# Nanobody variants against a winged helix-turn-helix regulator

The target was a winged helix-turn-helix transcriptional regulator from Micrococcaceae.

Target sequence: MITVSEKTGPEQAVDGGGSVLVAGPLTVDLERYEARLDGEEILFSQKELLLLAFLMQKGGRVASSEEISAALWGHPTTTNTVQVHIKRIRKKLGDESPMGLIRTVRGAGYRLSPTLCP

Starting nanobody, numbered sequentially along its chain: EVQLVESGGGVVQPGGSLRLSCAASGFTFGLYLFYWYRQAAGIERELIASISLFGDTKYVKSVKGRFTISRDNSENTMYLQMNSLRAEDTGLYYCATIHFLDPETEIPEHWGQGTLVTVSS

All structures and effects on binding described here were computed rather than measured.

## S52L

The first swap replaced Ser52, in the binder's CDR2, with leucine. The starting design had no reliable pose, so the serine's contacts were unknown. The mutant was predicted to bind less strongly than the start, which remained the running best. Its pose was also uncertain and offered no explanation.

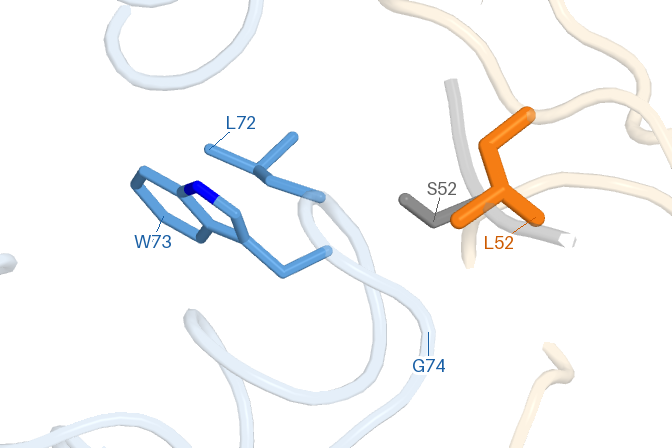
S52L near target Leu72, Trp73 and Gly74, with the old side chain gray, the new one orange and target residues blue. Throughout, dashed lines are the polar contacts of just the one model drawn; the text follows the consensus of the predictions, so the two can differ.

## H99I

In CDR3, binder His99, whose partners could not be assigned, became isoleucine. The modelled association with the target was weaker than in the running best. This mutant could not be placed reliably either, leaving the cause open.

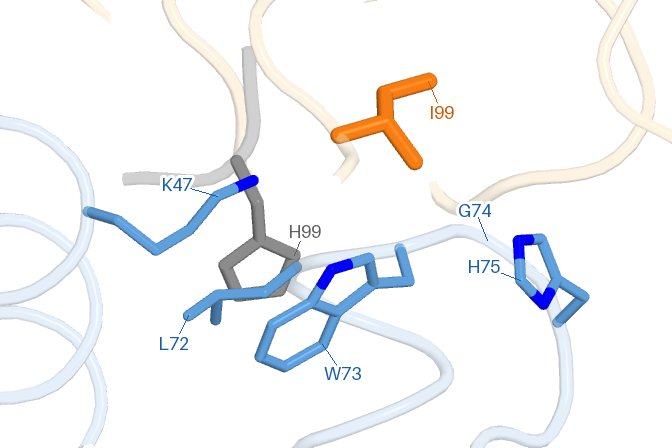
H99I near target Lys47, Leu72, Trp73 and His75, with the old binder laid onto the new pose.

## S52M

Binder Ser52, still without known contacts, was changed to methionine. Predicted affinity decreased, and no dependable pose emerged. Since leucine had also lost ground, the position may have needed a small side chain, a hydroxyl group or both.

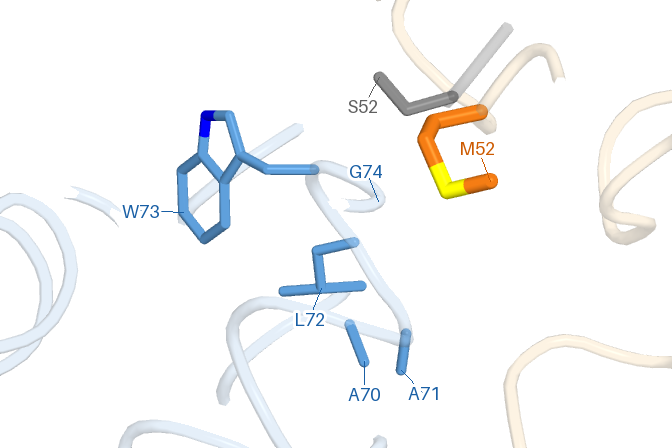
S52M beside the target stretch from Ala70 to Gly74.

## K58Q

Binder Lys58 in CDR2, likewise without assignable contacts, became glutamine. The mutant was computed to bind more strongly and became the running best. The complex now had a credible pose, with Gln58 resting against target His75. A shorter, neutral but still polar side chain may have suited that loop better than a charged one.

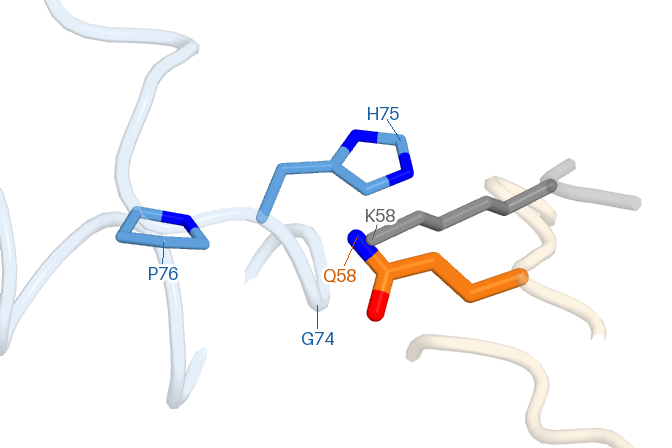
K58Q beside target Gly74, His75 and Pro76.

## L31G and L53W

This mutant put glycine at binder position 31 in CDR1 and tryptophan at 53 in CDR2. Leu31 had grazed target Leu30, Tyr33 and Leu50, while Leu53 had lain against target Leu72, their backbones hydrogen-bonded. Predicted binding was far weaker than in the running best, and the pose became uncertain again. Removing a nonpolar side chain or crowding in a large ring could each have done harm, but their effects were not separated.

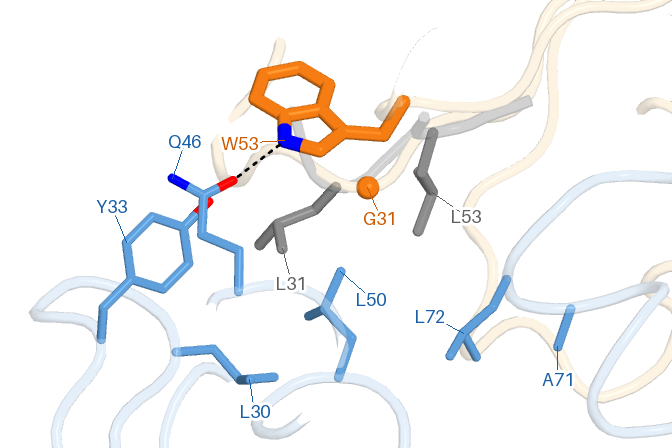
L31G and L53W with target Leu30, Tyr33, Leu50 and Leu72.

## D56V

Binder Asp56, which sat against target Trp73 from CDR2, was swapped for valine. Computed affinity fell sharply. The mutant had no trustworthy pose, so new contacts could not be read. The position plausibly needed a polar group, or a backbone shape that branched valine disfavors.

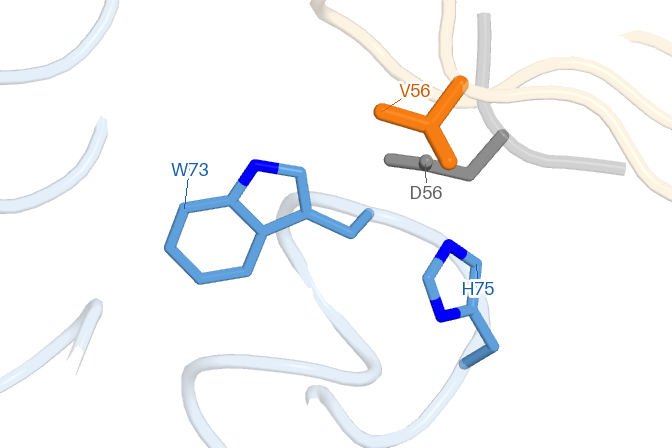
D56V beside target Trp73 and His75.

## P103G

In CDR3, binder Pro103 had leaned on target Phe54 and was replaced by glycine. The mutant was predicted to bind more strongly than the running best, and the swap was kept alongside K58Q.

Gly103 only brushed target Ala70 and Ala71. Its neighbor Glu104, however, gained contact with target Phe54, and its charge no longer lay close to that of target Glu67. Removing the rigid proline probably let the loop relieve this repulsion while keeping the aromatic ring covered.

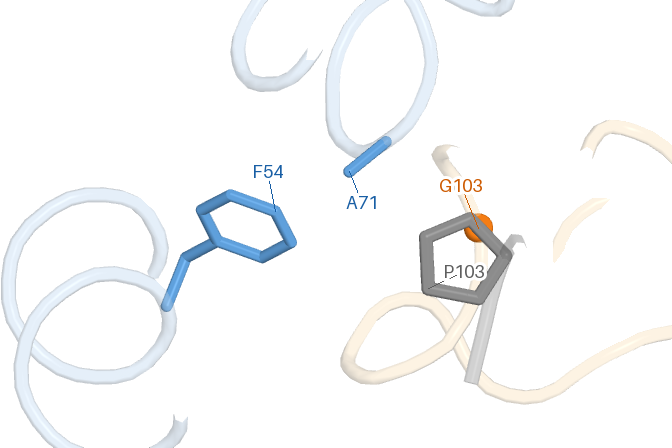
P103G with target Phe54 and Ala71.

## Q58L

Binder Gln58, in contact with target His75, became leucine. The modelled interaction was weaker than in the running best, so glutamine stayed. Leu58 scarcely reached the histidine. With both lysine and leucine ranking below glutamine, the site appeared to prefer an uncharged polar side chain.

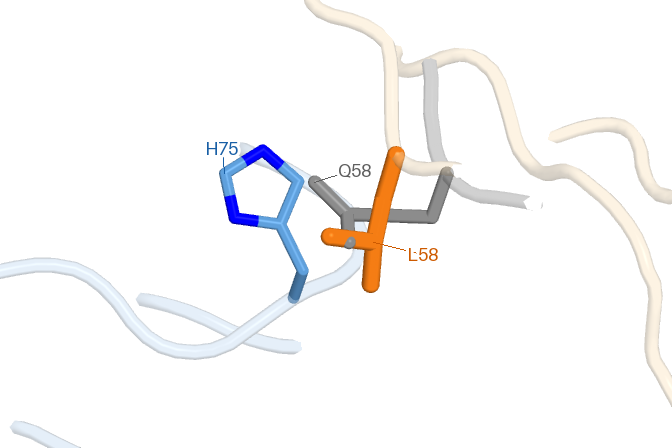
Q58L next to target His75.

## T28E and F54M

Binder Thr28 in CDR1 became glutamate, and binder Phe54 in CDR2 became methionine. The threonine had skimmed target Glu31, while the ring had nestled among target Gln46, Lys47, Leu50, Leu72 and Trp73. Predicted affinity decreased greatly.

Glu28 made no lasting contact, and Met54 retained only target Gln46 and Lys47. Binder Leu53 gained packing against target Leu50, and binder Asp56 formed a salt bridge with target Lys47, but these did not compensate. Lost hydrophobic packing was a likely cause, although placing an acid near target Glu31 may also have contributed.

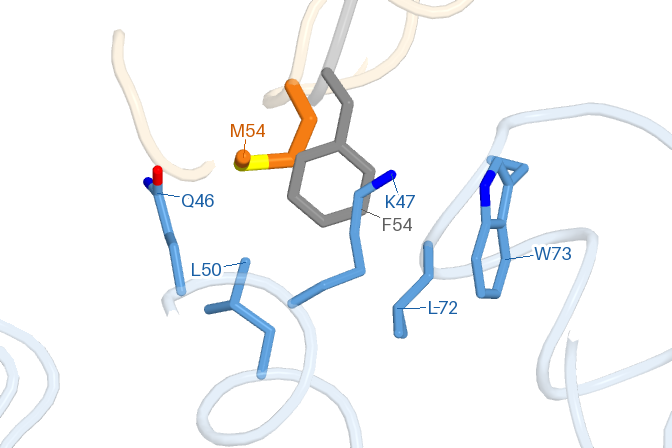
F54M among target Gln46, Lys47, Leu50, Leu72 and Trp73.

## E104D

Binder Glu104, lying against target Phe54 and Glu67, was shortened to aspartate. The mutant was expected to bind less strongly than the running best.

In a shifted pose, Asp104 kept both contacts and added a salt bridge to target Lys58, while binder Gln58 hydrogen-bonded to target His75. The aspartate's charge also came close to target Glu67, and that repulsion may have outweighed the gains.

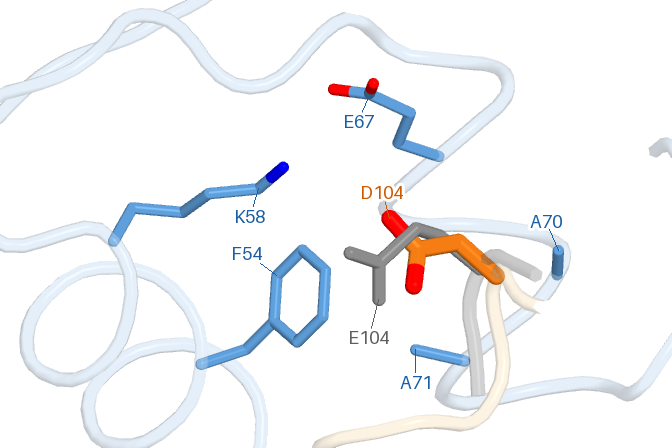
E104D with target Phe54, Lys58 and Glu67.

## L53V and E104A

Binder Leu53 became valine and Glu104 became alanine. In the running best, the leucine had only glanced off target Leu50, Ala71 and Leu72, and the glutamate had met target Phe54 and Glu67. Computed binding was stronger, and both swaps were carried forward.

Val53 settled against target Leu50 and Leu72, binder Ser52 gained a hydrogen bond to the backbone of target Leu72, and Ala104 still touched target Glu67. A better-seated CDR2 and the removal of an acid beside another acid were both plausible reasons, and neither swap could be credited alone.

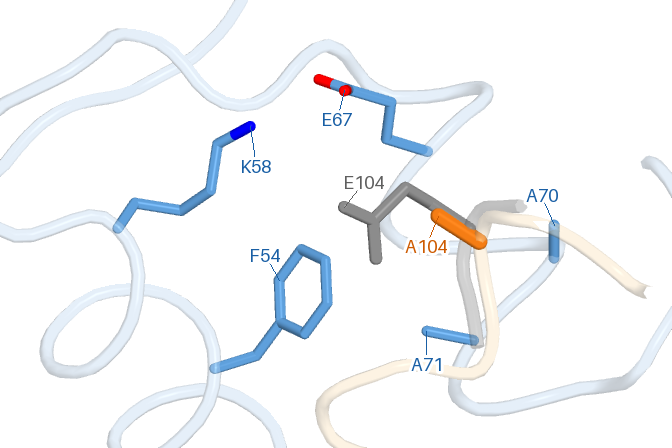
E104A with target Phe54, Lys58, Glu67, Ala70 and Ala71.

## E109S

Binder Glu109, a CDR3 residue with no persistent target contact, became serine. Predicted affinity was roughly maintained, and the swap was not kept. Ser109 also stayed clear of the target, which probably explained the tolerance. A hydrogen bond between binder Thr28 and target Glu31 disappeared at no evident cost.

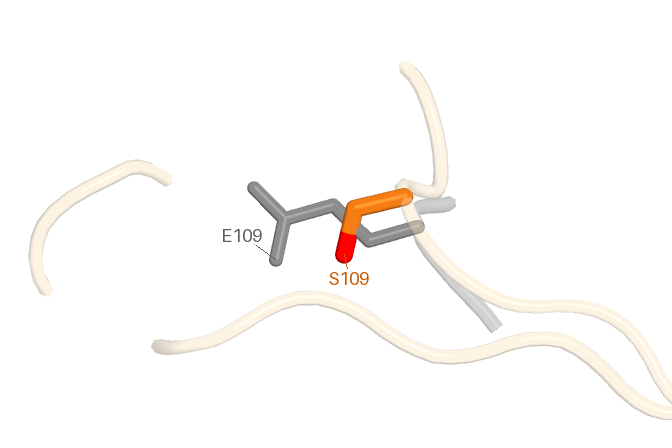
E109S, with no target residue near enough to be drawn.

## V53I and A104T

Binder Val53, packed against target Leu50 and Leu72, grew to isoleucine, and binder Ala104, against target Glu67, grew to threonine. The mutant was modelled as binding far less strongly than the running best.

Ile53 held only target Leu50, and Thr104 moved to target Ala71. Binder Ser52 and Thr28 lost their hydrogen bonds, and binder Leu31 left target Tyr33. Extra bulk at either site may have unseated the binder enough to disturb CDR1 as well.

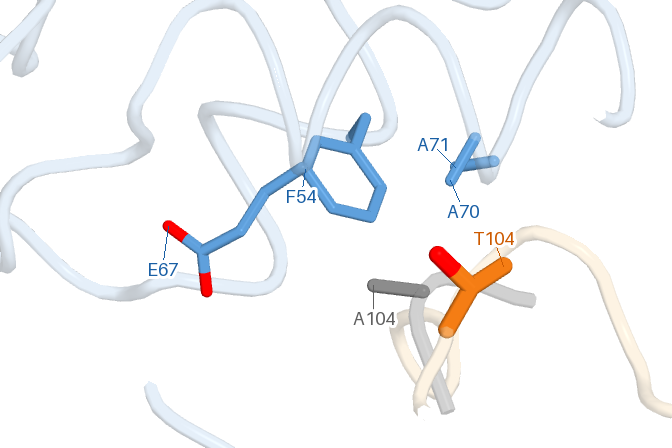
A104T near target Phe54, Glu67, Ala70 and Ala71.

## F100M

Binder Phe100 in CDR3, which contacted target Leu30, Leu50 and Leu72, was replaced by methionine. The predicted hold on the target was much weaker than in the running best.

Met100 lay against target Ala53 and Phe54 instead. Binder Phe54 gained a backbone hydrogen bond with target Leu72 but left target Gln46, and binder Leu101 reached target Lys58. The CDR1 contacts with target Glu31 and Tyr33 were lost. A flexible chain apparently could not replace the broad ring among the leucines.

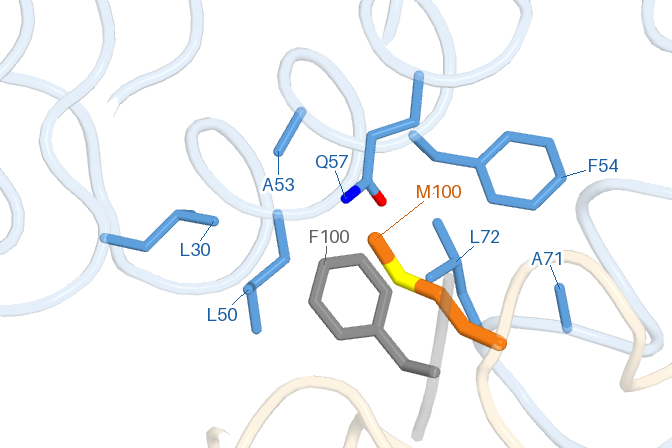
F100M with target Leu30, Leu50, Ala53, Phe54 and Leu72.

## F54Y and F100I

Binder Phe54 became tyrosine and Phe100 became isoleucine. Both rings had touched target Leu50 and Leu72, among other residues. Computed affinity dropped steeply.

The pose shifted, with Tyr54 keeping most of the old packing and hydrogen-bonding to the backbone of target Lys47, while Ile100 met only target Phe54. Binder His99 and Leu101 gained contacts with target Gln57 and Lys58, respectively, but contacts with target Glu31, Tyr33 and Ala70 were lost. The resemblance to F100M suggested a problem at position 100, although tyrosine was never tested alone.

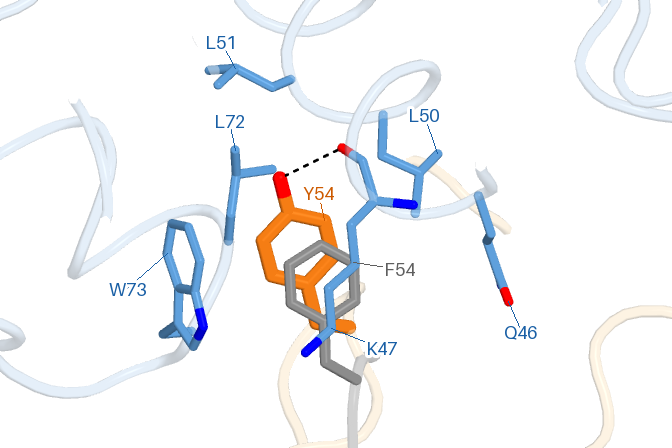
F54Y among target Gln46, Lys47, Leu50, Leu51, Leu72 and Trp73.

## V53S

Binder Val53, seated against target Leu50 and Leu72, was swapped for serine. The mutant was predicted to bind far less strongly than the running best.

Ser53 merely grazed those leucines and target Gln46. Binder Asp56 gained a hydrogen bond to target Trp73 and binder Ala104 reached target Phe54, but the binder's Ser52 and Thr28 hydrogen bonds and Leu31 packing disappeared. Serine was probably too small and polar for this hydrophobic surface.

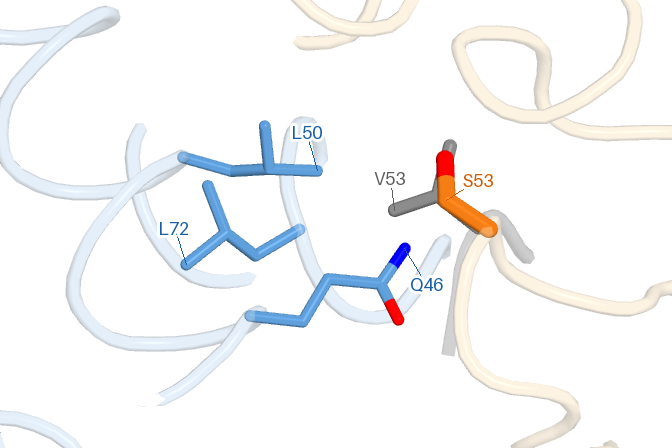
V53S beside target Gln46, Leu50 and Leu72.

## E106F

Binder Glu106 in CDR3, resting on target Ala70, became phenylalanine. Modelled binding was about as strong as in the running best, which was retained. Phe106 touched target Gly74 as well as Ala70, but these small residues perhaps offered too little surface to reward a ring.

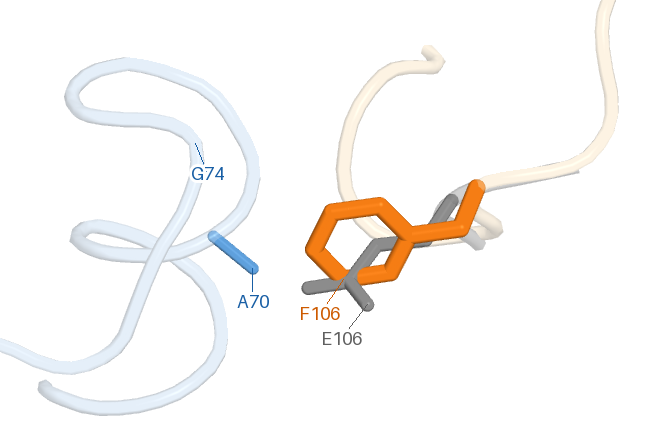
E106F beside target Ala70 and Gly74.

## The final design: L53V, K58Q, P103G and E104A

The best design overall arose from the L53V and E104A mutant and also carried K58Q and P103G. It had a confidently modelled interface and was predicted to bind far more strongly than the start.

Final sequence: EVQLVESGGGVVQPGGSLRLSCAASGFTFGLYLFYWYRQAAGIERELIASISVFGDTQYVKSVKGRFTISRDNSENTMYLQMNSLRAEDTGLYYCATIHFLDGATEIPEHWGQGTLVTVSS

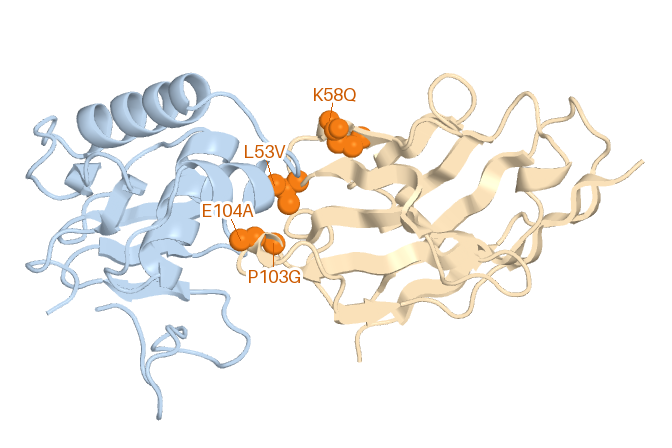
The whole final complex, with the target pale blue, the binder pale orange and side chains that differ from the start as orange spheres.

The predictions favored a hydrophobic core over target Leu50 and Leu72, built from binder Val53, Phe54 and Phe100. Binder Phe54 extended it to target Gln46, Lys47 and Trp73, and binder Phe100 to target Leu30. Every mutant that replaced either phenylalanine fared far worse, though only position 100 was tested alone. Compact, nonpolar valine did best at 53, with the evidence against larger residues coming from paired swaps.

Beside that core, the predictions favored polar CDR2 residues. Binder Ser52 hydrogen-bonded to the backbone of target Leu72, Asp56 lay against target Trp73 and hydrogen-bonded to target His75, and neutral Gln58 rested on that histidine. In CDR3, the preferred design had flexible glycine at 103 and small, uncharged alanine at 104. Binder Thr28, Leu31, Leu33 and Leu101 added contacts whose individual worth was untested, while positions 106 and 109 tolerated the swaps tried.

The computed results argued against hydrophobic replacements at binder positions 52, 56 and 58, a small polar residue at 53, loss of the ring at 100, and a negative charge held close to target Glu67.